# Antibody substitutions at the C-terminal helix of arsenate reductase

An arginine on the C-terminal helix of the target, arsenate reductase from Pseudomonadota, was the landmark of this site. The starting antibody Fv met it with a salt bridge, a backbone hydrogen bond and an aromatic ring. Every structure and binding effect described here was predicted by computation, not measured.

Target sequence: MSVVLYHNPKCSTSRNALALLREQGVEPTVVEYLKTGWDRETLERLASRTGLGLSGLLRKKEADAKALLDAGADDEAILAAAIAQPILIERPIVETDKGAVIGRPVERVLEVL

Starting Fv: VH: QVQLQESGPGLVKPSETLSLTCTVSGFSSNPRYVHWVRQAPGKGLEWLGVIFTTGRTKYNTPFTSRLTISVDTSKNQFSLKLSSVTAADTAVYYCARHHQGVFAHWGQGTLVTVSS VL: EIVLTQSPDFQSVTPKEKVTITCRASQSIDNGLHWYQQKPDQSPKLLIKHASIRQSGIPSRFSGSGSGTDFTLTINSLEAEDAATYYCQQSEEFQETFGQGTKLEIK

Numbering runs sequentially along each chain rather than by an antibody scheme. Antibody residues carry VH or VL, and all others belong to the target. Each design was made from the best one so far, called the parent sequence, and compared with it.

## Design 1: VH N30S + VH H99E

Predicted binding was much weaker with this pair, so the starting Fv remained the parent sequence. VH N30 in CDR-H1 had rested against K98, and VH H99 in CDR-H3 had hydrogen-bonded to the backbone of R49. The variant could not be placed reliably on the target. Glutamate may be a poor partner for backbone carbonyls, but neither substitution was tested alone.

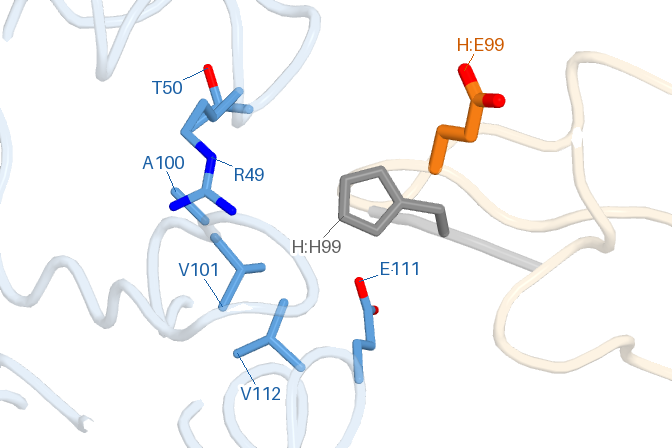
VH H99E near target R49, T50 and A100, with the old side chain gray, the new one orange and target residues blue. Only one of the repeated predictions is pictured each time, with dashes for its possible hydrogen bonds; the text goes by what most predictions agree on, which may be fewer bonds.

## Design 2: VH F52Y + VL F94I

These substitutions strengthened predicted binding and were carried forward. In CDR-H2, VH Y52 lay against L110 and E111, as the phenylalanine had. In CDR-L3, VL I94 kept the contacts with E107 and R108 and also reached P105. A branched side chain may fit that corner better than a flat ring, although either substitution could have supplied the gain.

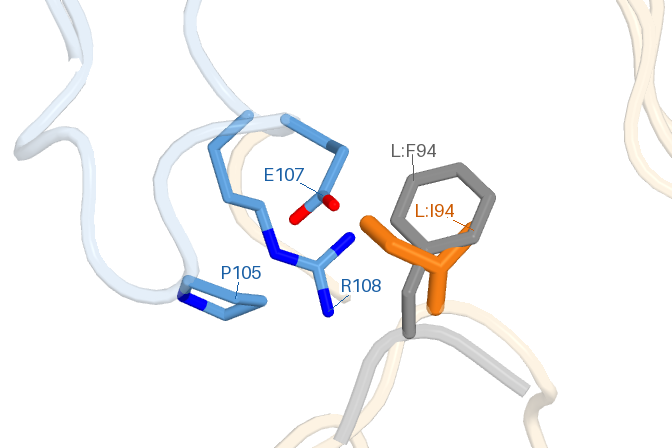
VL F94I beside target P105, E107 and R108.

## Design 3: VH P31D

Predicted binding became stronger, and VH P31D joined the parent sequence. The CDR-H1 proline had only grazed K98, whereas the aspartate hydrogen-bonded to it through its own backbone. Replacing proline frees the main chain and restores an amide hydrogen, which may explain the gain. A negative charge near lysine could also have helped.

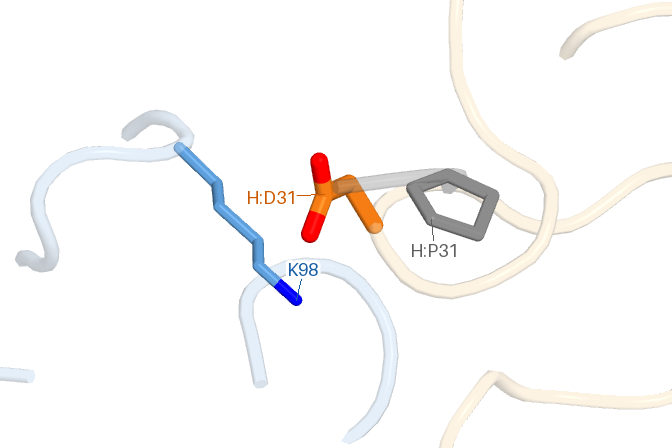
VH P31D next to target K98.

## Design 4: VH Y33P

This substitution left predicted binding about the same and was not kept. VH Y33 in CDR-H1 had both pressed against E111 and hydrogen-bonded to it, while proline kept only the packing. The bond from VH D31 to K98 was also lost. New bonds from VH H98 to E111 and from the VH N30 backbone to K98 may have compensated.

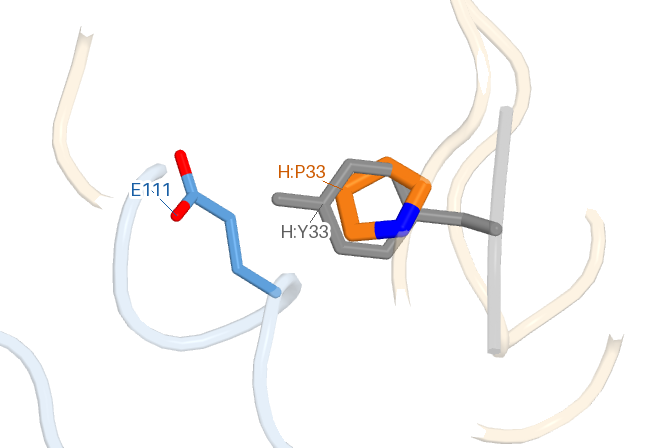
VH Y33P next to target E111.

## Design 5: VL E92T + VL E96W

The pair gave much weaker predicted binding and was discarded. Within CDR-L3, VL E92 had scarcely reached P105, but VL E96 had formed the salt bridge with R108. No dependable bound arrangement emerged. Trading the arginine's charge partner for a bulky neutral ring seemed the likelier cause.

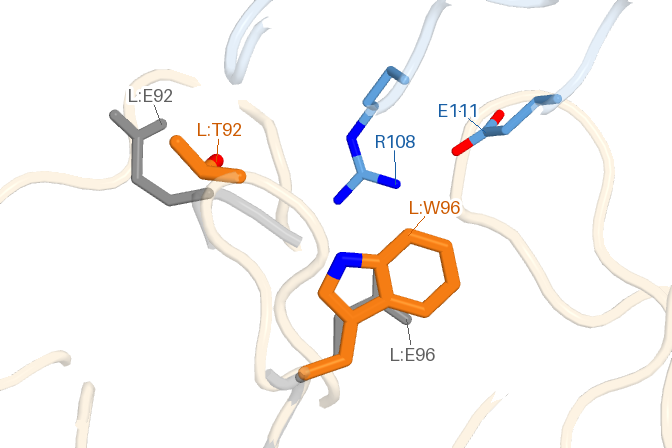
VL E92T + VL E96W laid onto the parent's pose, with target R108 and E111.

## Design 6: VH G101S + VL E96L

Predicted binding was far weaker here too, and the parent sequence stood. VH G101 in CDR-H3 had sat at the fringe of R108 and E111, and leucine could not replace the charge of VL E96. The variant's position on the target was uncertain. Designs 5 and 6 together suggested that the salt bridge mattered, though neither isolated it.

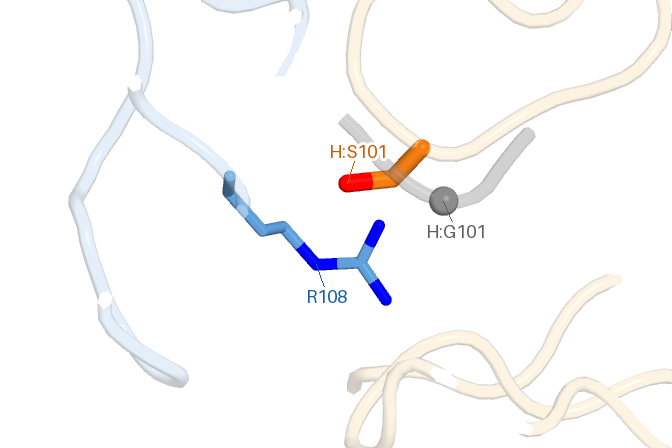
VH G101S laid onto the parent's pose, with target R108.

## Design 7: VH H99A + VL H50R

This combination greatly weakened predicted binding and was dropped. VH H99 had hydrogen-bonded to the backbones of R49 and A100, whereas alanine merely brushed E111. In CDR-L2, VL H50 had leaned on L52, which the arginine hardly reached. VH D31 and VH R32 also lost contacts with K98. Either substitution could have been responsible.

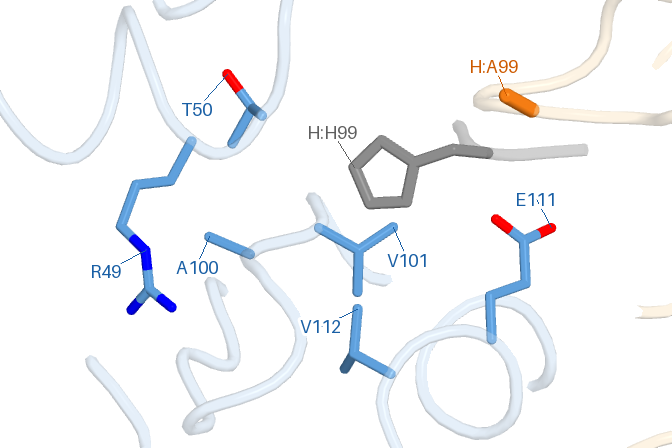
VH H99A among target R49, A100 and E111.

## Design 8: VH Y33P + VH H98L

Stronger predicted binding made this design the new parent sequence. VH P33 again gave up the tyrosine's hydrogen bond but stayed against E111. In CDR-H3, VH L98 packed against E111, where histidine had made only glancing contact. VH T54 gained a hydrogen bond to Q24, while VH Y52 lost its packing with E111.

Since VH Y33P alone had been neutral, the comparison pointed to VH H98L, at least alongside the proline. Leucine may fit well against the nonpolar stem of the glutamate.

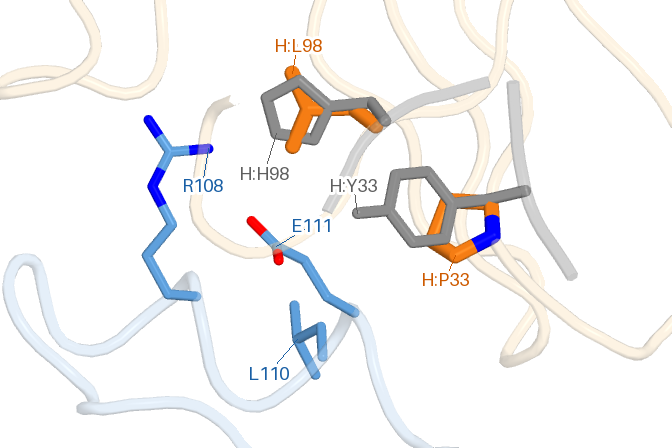
VH Y33P + VH H98L near target R108, L110 and E111.

## Design 9: VH R32H + VL S91H

Predicted binding was much weaker, and neither substitution was retained. VH R32 in CDR-H1 had lain along K98 and bonded to its backbone, but histidine found no lasting contact. In CDR-L3, VL H91 kept the serine's backbone bond to R108, packed against R108 and E111, and hydrogen-bonded to E111. However, the Fv shifted, and VH H99 lost its bonds to R49 and A100. The new contacts apparently did not make up for those lost.

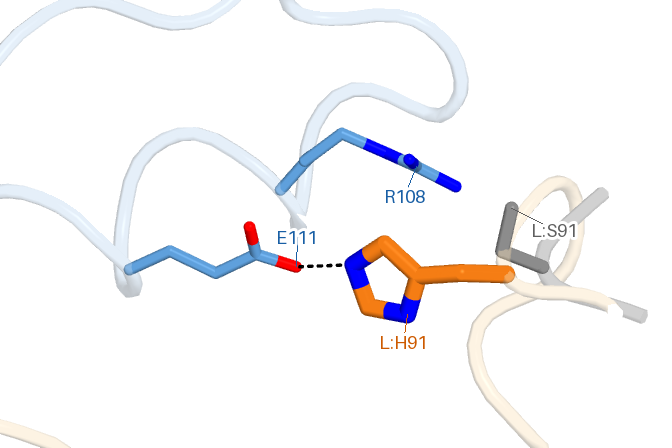
VL S91H beside target R108 and E111.

## Design 10: VH R56K + VH G101S

The parent sequence stayed in place because this pair weakened predicted binding. In CDR-H2, VH K56 still touched L110 but lacked the arginine's salt bridge with E23, perhaps because lysine is shorter. VH S101 gained a hydrogen bond to E111, while VH Q100 picked up contacts with S48, T50 and G51, and VH H99 released R49. Both the lost bridge and the rearranged loop were plausible causes.

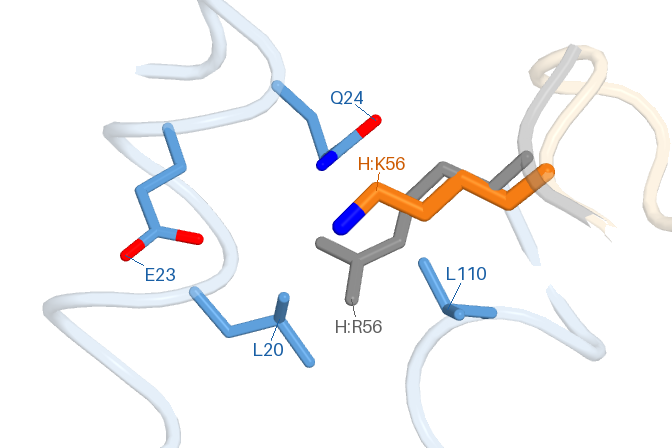
VH R56K near target E23, Q24 and L110.

## Design 11: VH H99A

On its own, VH H99A made predicted binding much weaker and was rejected. Alanine's side chain could not bond to the backbones of R49 and A100. The bonds from VH D31 to K98, VH T54 to Q24 and VL E93 to R108 disappeared too, suggesting that the histidine helped seat the whole Fv. This substitution was enough to account for design 7, leaving the effect of VL H50R unknown.

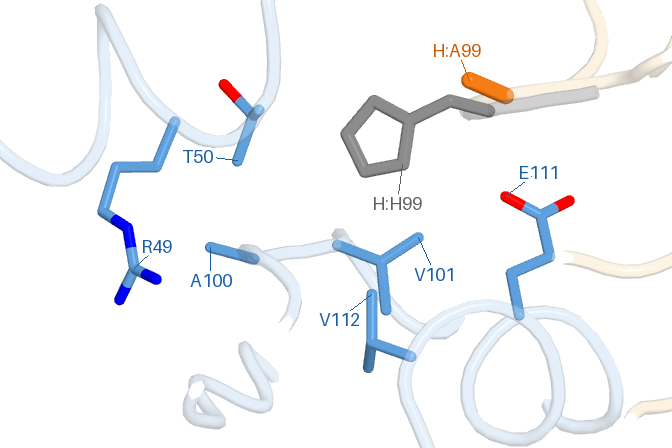
VH H99A with target R49, T50, A100 and E111.

## Design 12: VH T54V + VL S91H

Much weaker predicted binding ruled this pair out. VH T54 in CDR-H2 had packed against Q24 and hydrogen-bonded to it, while valine, which has no hydroxyl, lay against L113 instead. VL H91 added hydrogen bonds to R108 and E111. As in design 9, the Fv moved and VH H99 lost its hold on the target backbone, which cast suspicion on the shared substitution.

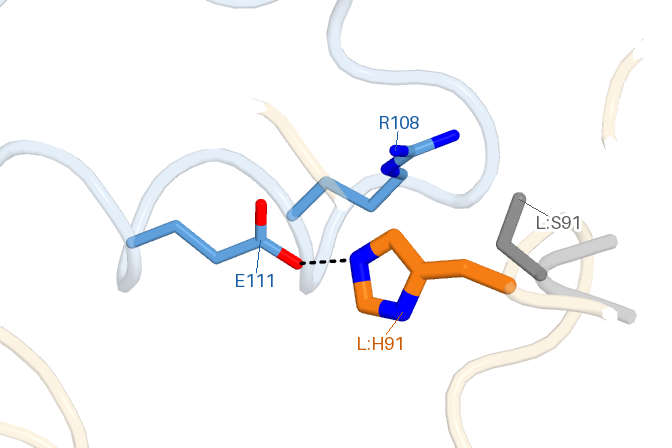
VL S91H with target R108 and E111.

## Design 13: VH G101S

The serine alone gave weaker predicted binding, so glycine stayed. It hydrogen-bonded to E111, which glycine had only skimmed, but the rearrangement of design 10 returned. VH Q100 engaged S48, T50 and G51, while VH H99, VH D31 and VH T54 lost their bonds to R49, K98 and Q24, respectively. The loop probably needed glycine's small size or backbone freedom. Whether VH R56K had carried a cost of its own remained open.

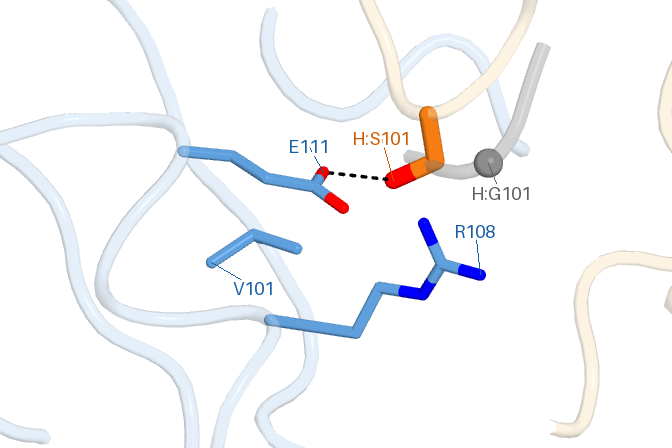
VH G101S among target V101, R108 and E111.

## Design 14: VL S91H

Predicted binding was far weaker with this single substitution, which was not adopted. Histidine bonded to E111 in place of the serine's backbone bond to R108. The Fv shifted again, separating VH R56 from E23 and VH H99 from R49. Every design containing VL S91H had moved, suggesting that the ring was too large for this position.

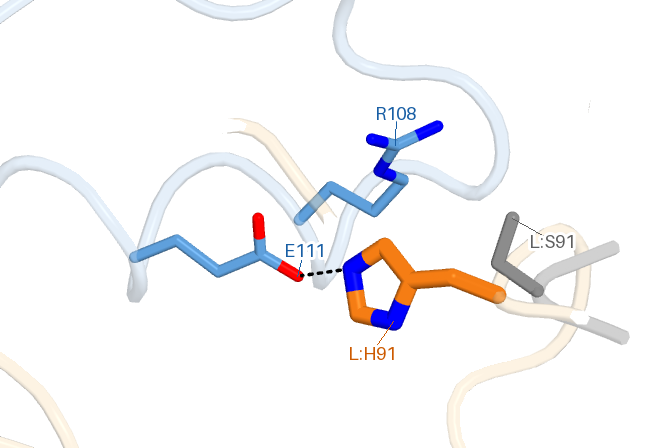
VL S91H near target R108 and E111.

## Design 15: VH R56S + VL I94Y

These substitutions weakened predicted binding and were set aside. VH S56 kept neither the salt bridge with E23 nor the contact with L110. VL Y94 rested only on E107, whereas isoleucine had also covered P105 and R108. This agreed with the hint from design 2 that a ring fitted less well there, but the two effects could not be separated.

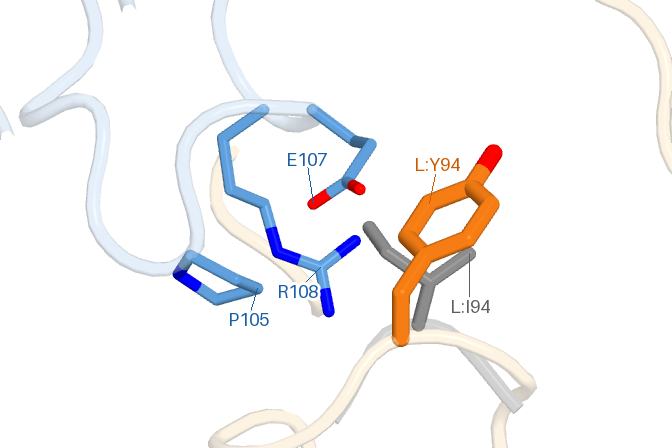
VL I94Y beside target P105, E107 and R108.

## Design 16: VH Y52F + VL K49N

Predicted binding came out weaker, leaving the parent sequence unchanged. VH F52 sat against L110 just as tyrosine had. The framework residue VL K49 had been in marginal contact with G51, and asparagine made no stable contact. These local changes explained little. Elsewhere, hydrogen bonds to K98, Q24 and R108 gave way to others involving L110, T50 and E111.

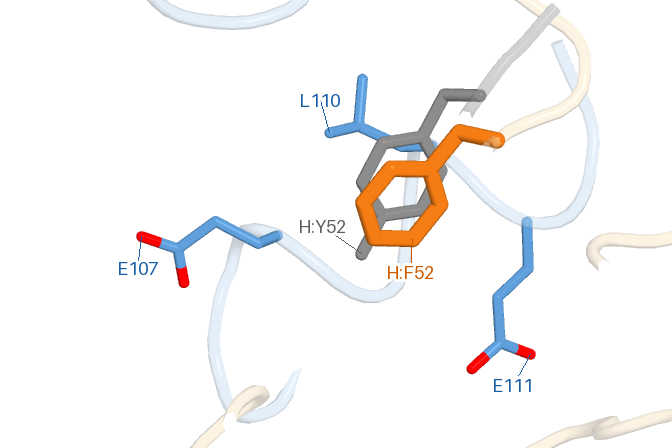
VH Y52F near target E107, L110 and E111.

## The resulting Fv: VH P31D + VH Y33P + VH F52Y + VH H98L + VL F94I

Design 8 was the best overall. Its predicted binding was much stronger than that of the starting Fv, and its interface was modelled with confidence.

Final Fv: VH: QVQLQESGPGLVKPSETLSLTCTVSGFSSNDRPVHWVRQAPGKGLEWLGVIYTTGRTKYNTPFTSRLTISVDTSKNQFSLKLSSVTAADTAVYYCARLHQGVFAHWGQGTLVTVSS VL: EIVLTQSPDFQSVTPKEKVTITCRASQSIDNGLHWYQQKPDQSPKLLIKHASIRQSGIPSRFSGSGSGTDFTLTINSLEAEDAATYYCQQSEEIQETFGQGTKLEIK

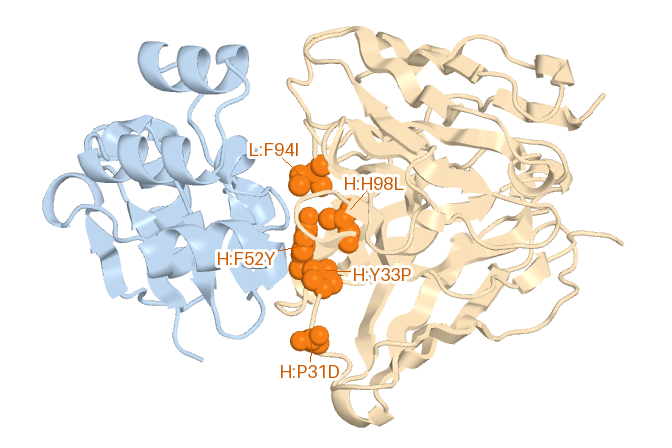
The whole final complex, with the target pale blue, the Fv pale orange and side chains that differ from the start as orange spheres.

## What the predictions favored against this target

In CDR-H3, the predictions favored side chains that could bond to the target's backbone: VH H99 to R49 and A100, and VH Q100, which was never varied, to I102. Target E111 was well served by nonpolar packing from VH L98 and VH P33. Around R108, the preferred set was an acidic VL E96, a small VL S91 and a branched VL I94, although the evidence for the glutamate and isoleucine came only from paired substitutions.

Toward the edges, aspartate was favored over proline at VH 31, next to K98. The best design also kept the long, basic VH R56 at E23, the hydroxyl-bearing VH T54 at Q24 and the aromatic VH Y52 on L110.

The clearest things to avoid were trimming VH H99 to alanine and enlarging VL S91 or VH G101, and removing the charge of VL E96 was probably costly too. An extra hydrogen bond to E111 came with weaker predicted binding whenever VH H99 lost its bond to R49, so the predictions favored substitutions that improved local fit while leaving CDR-H3 seated.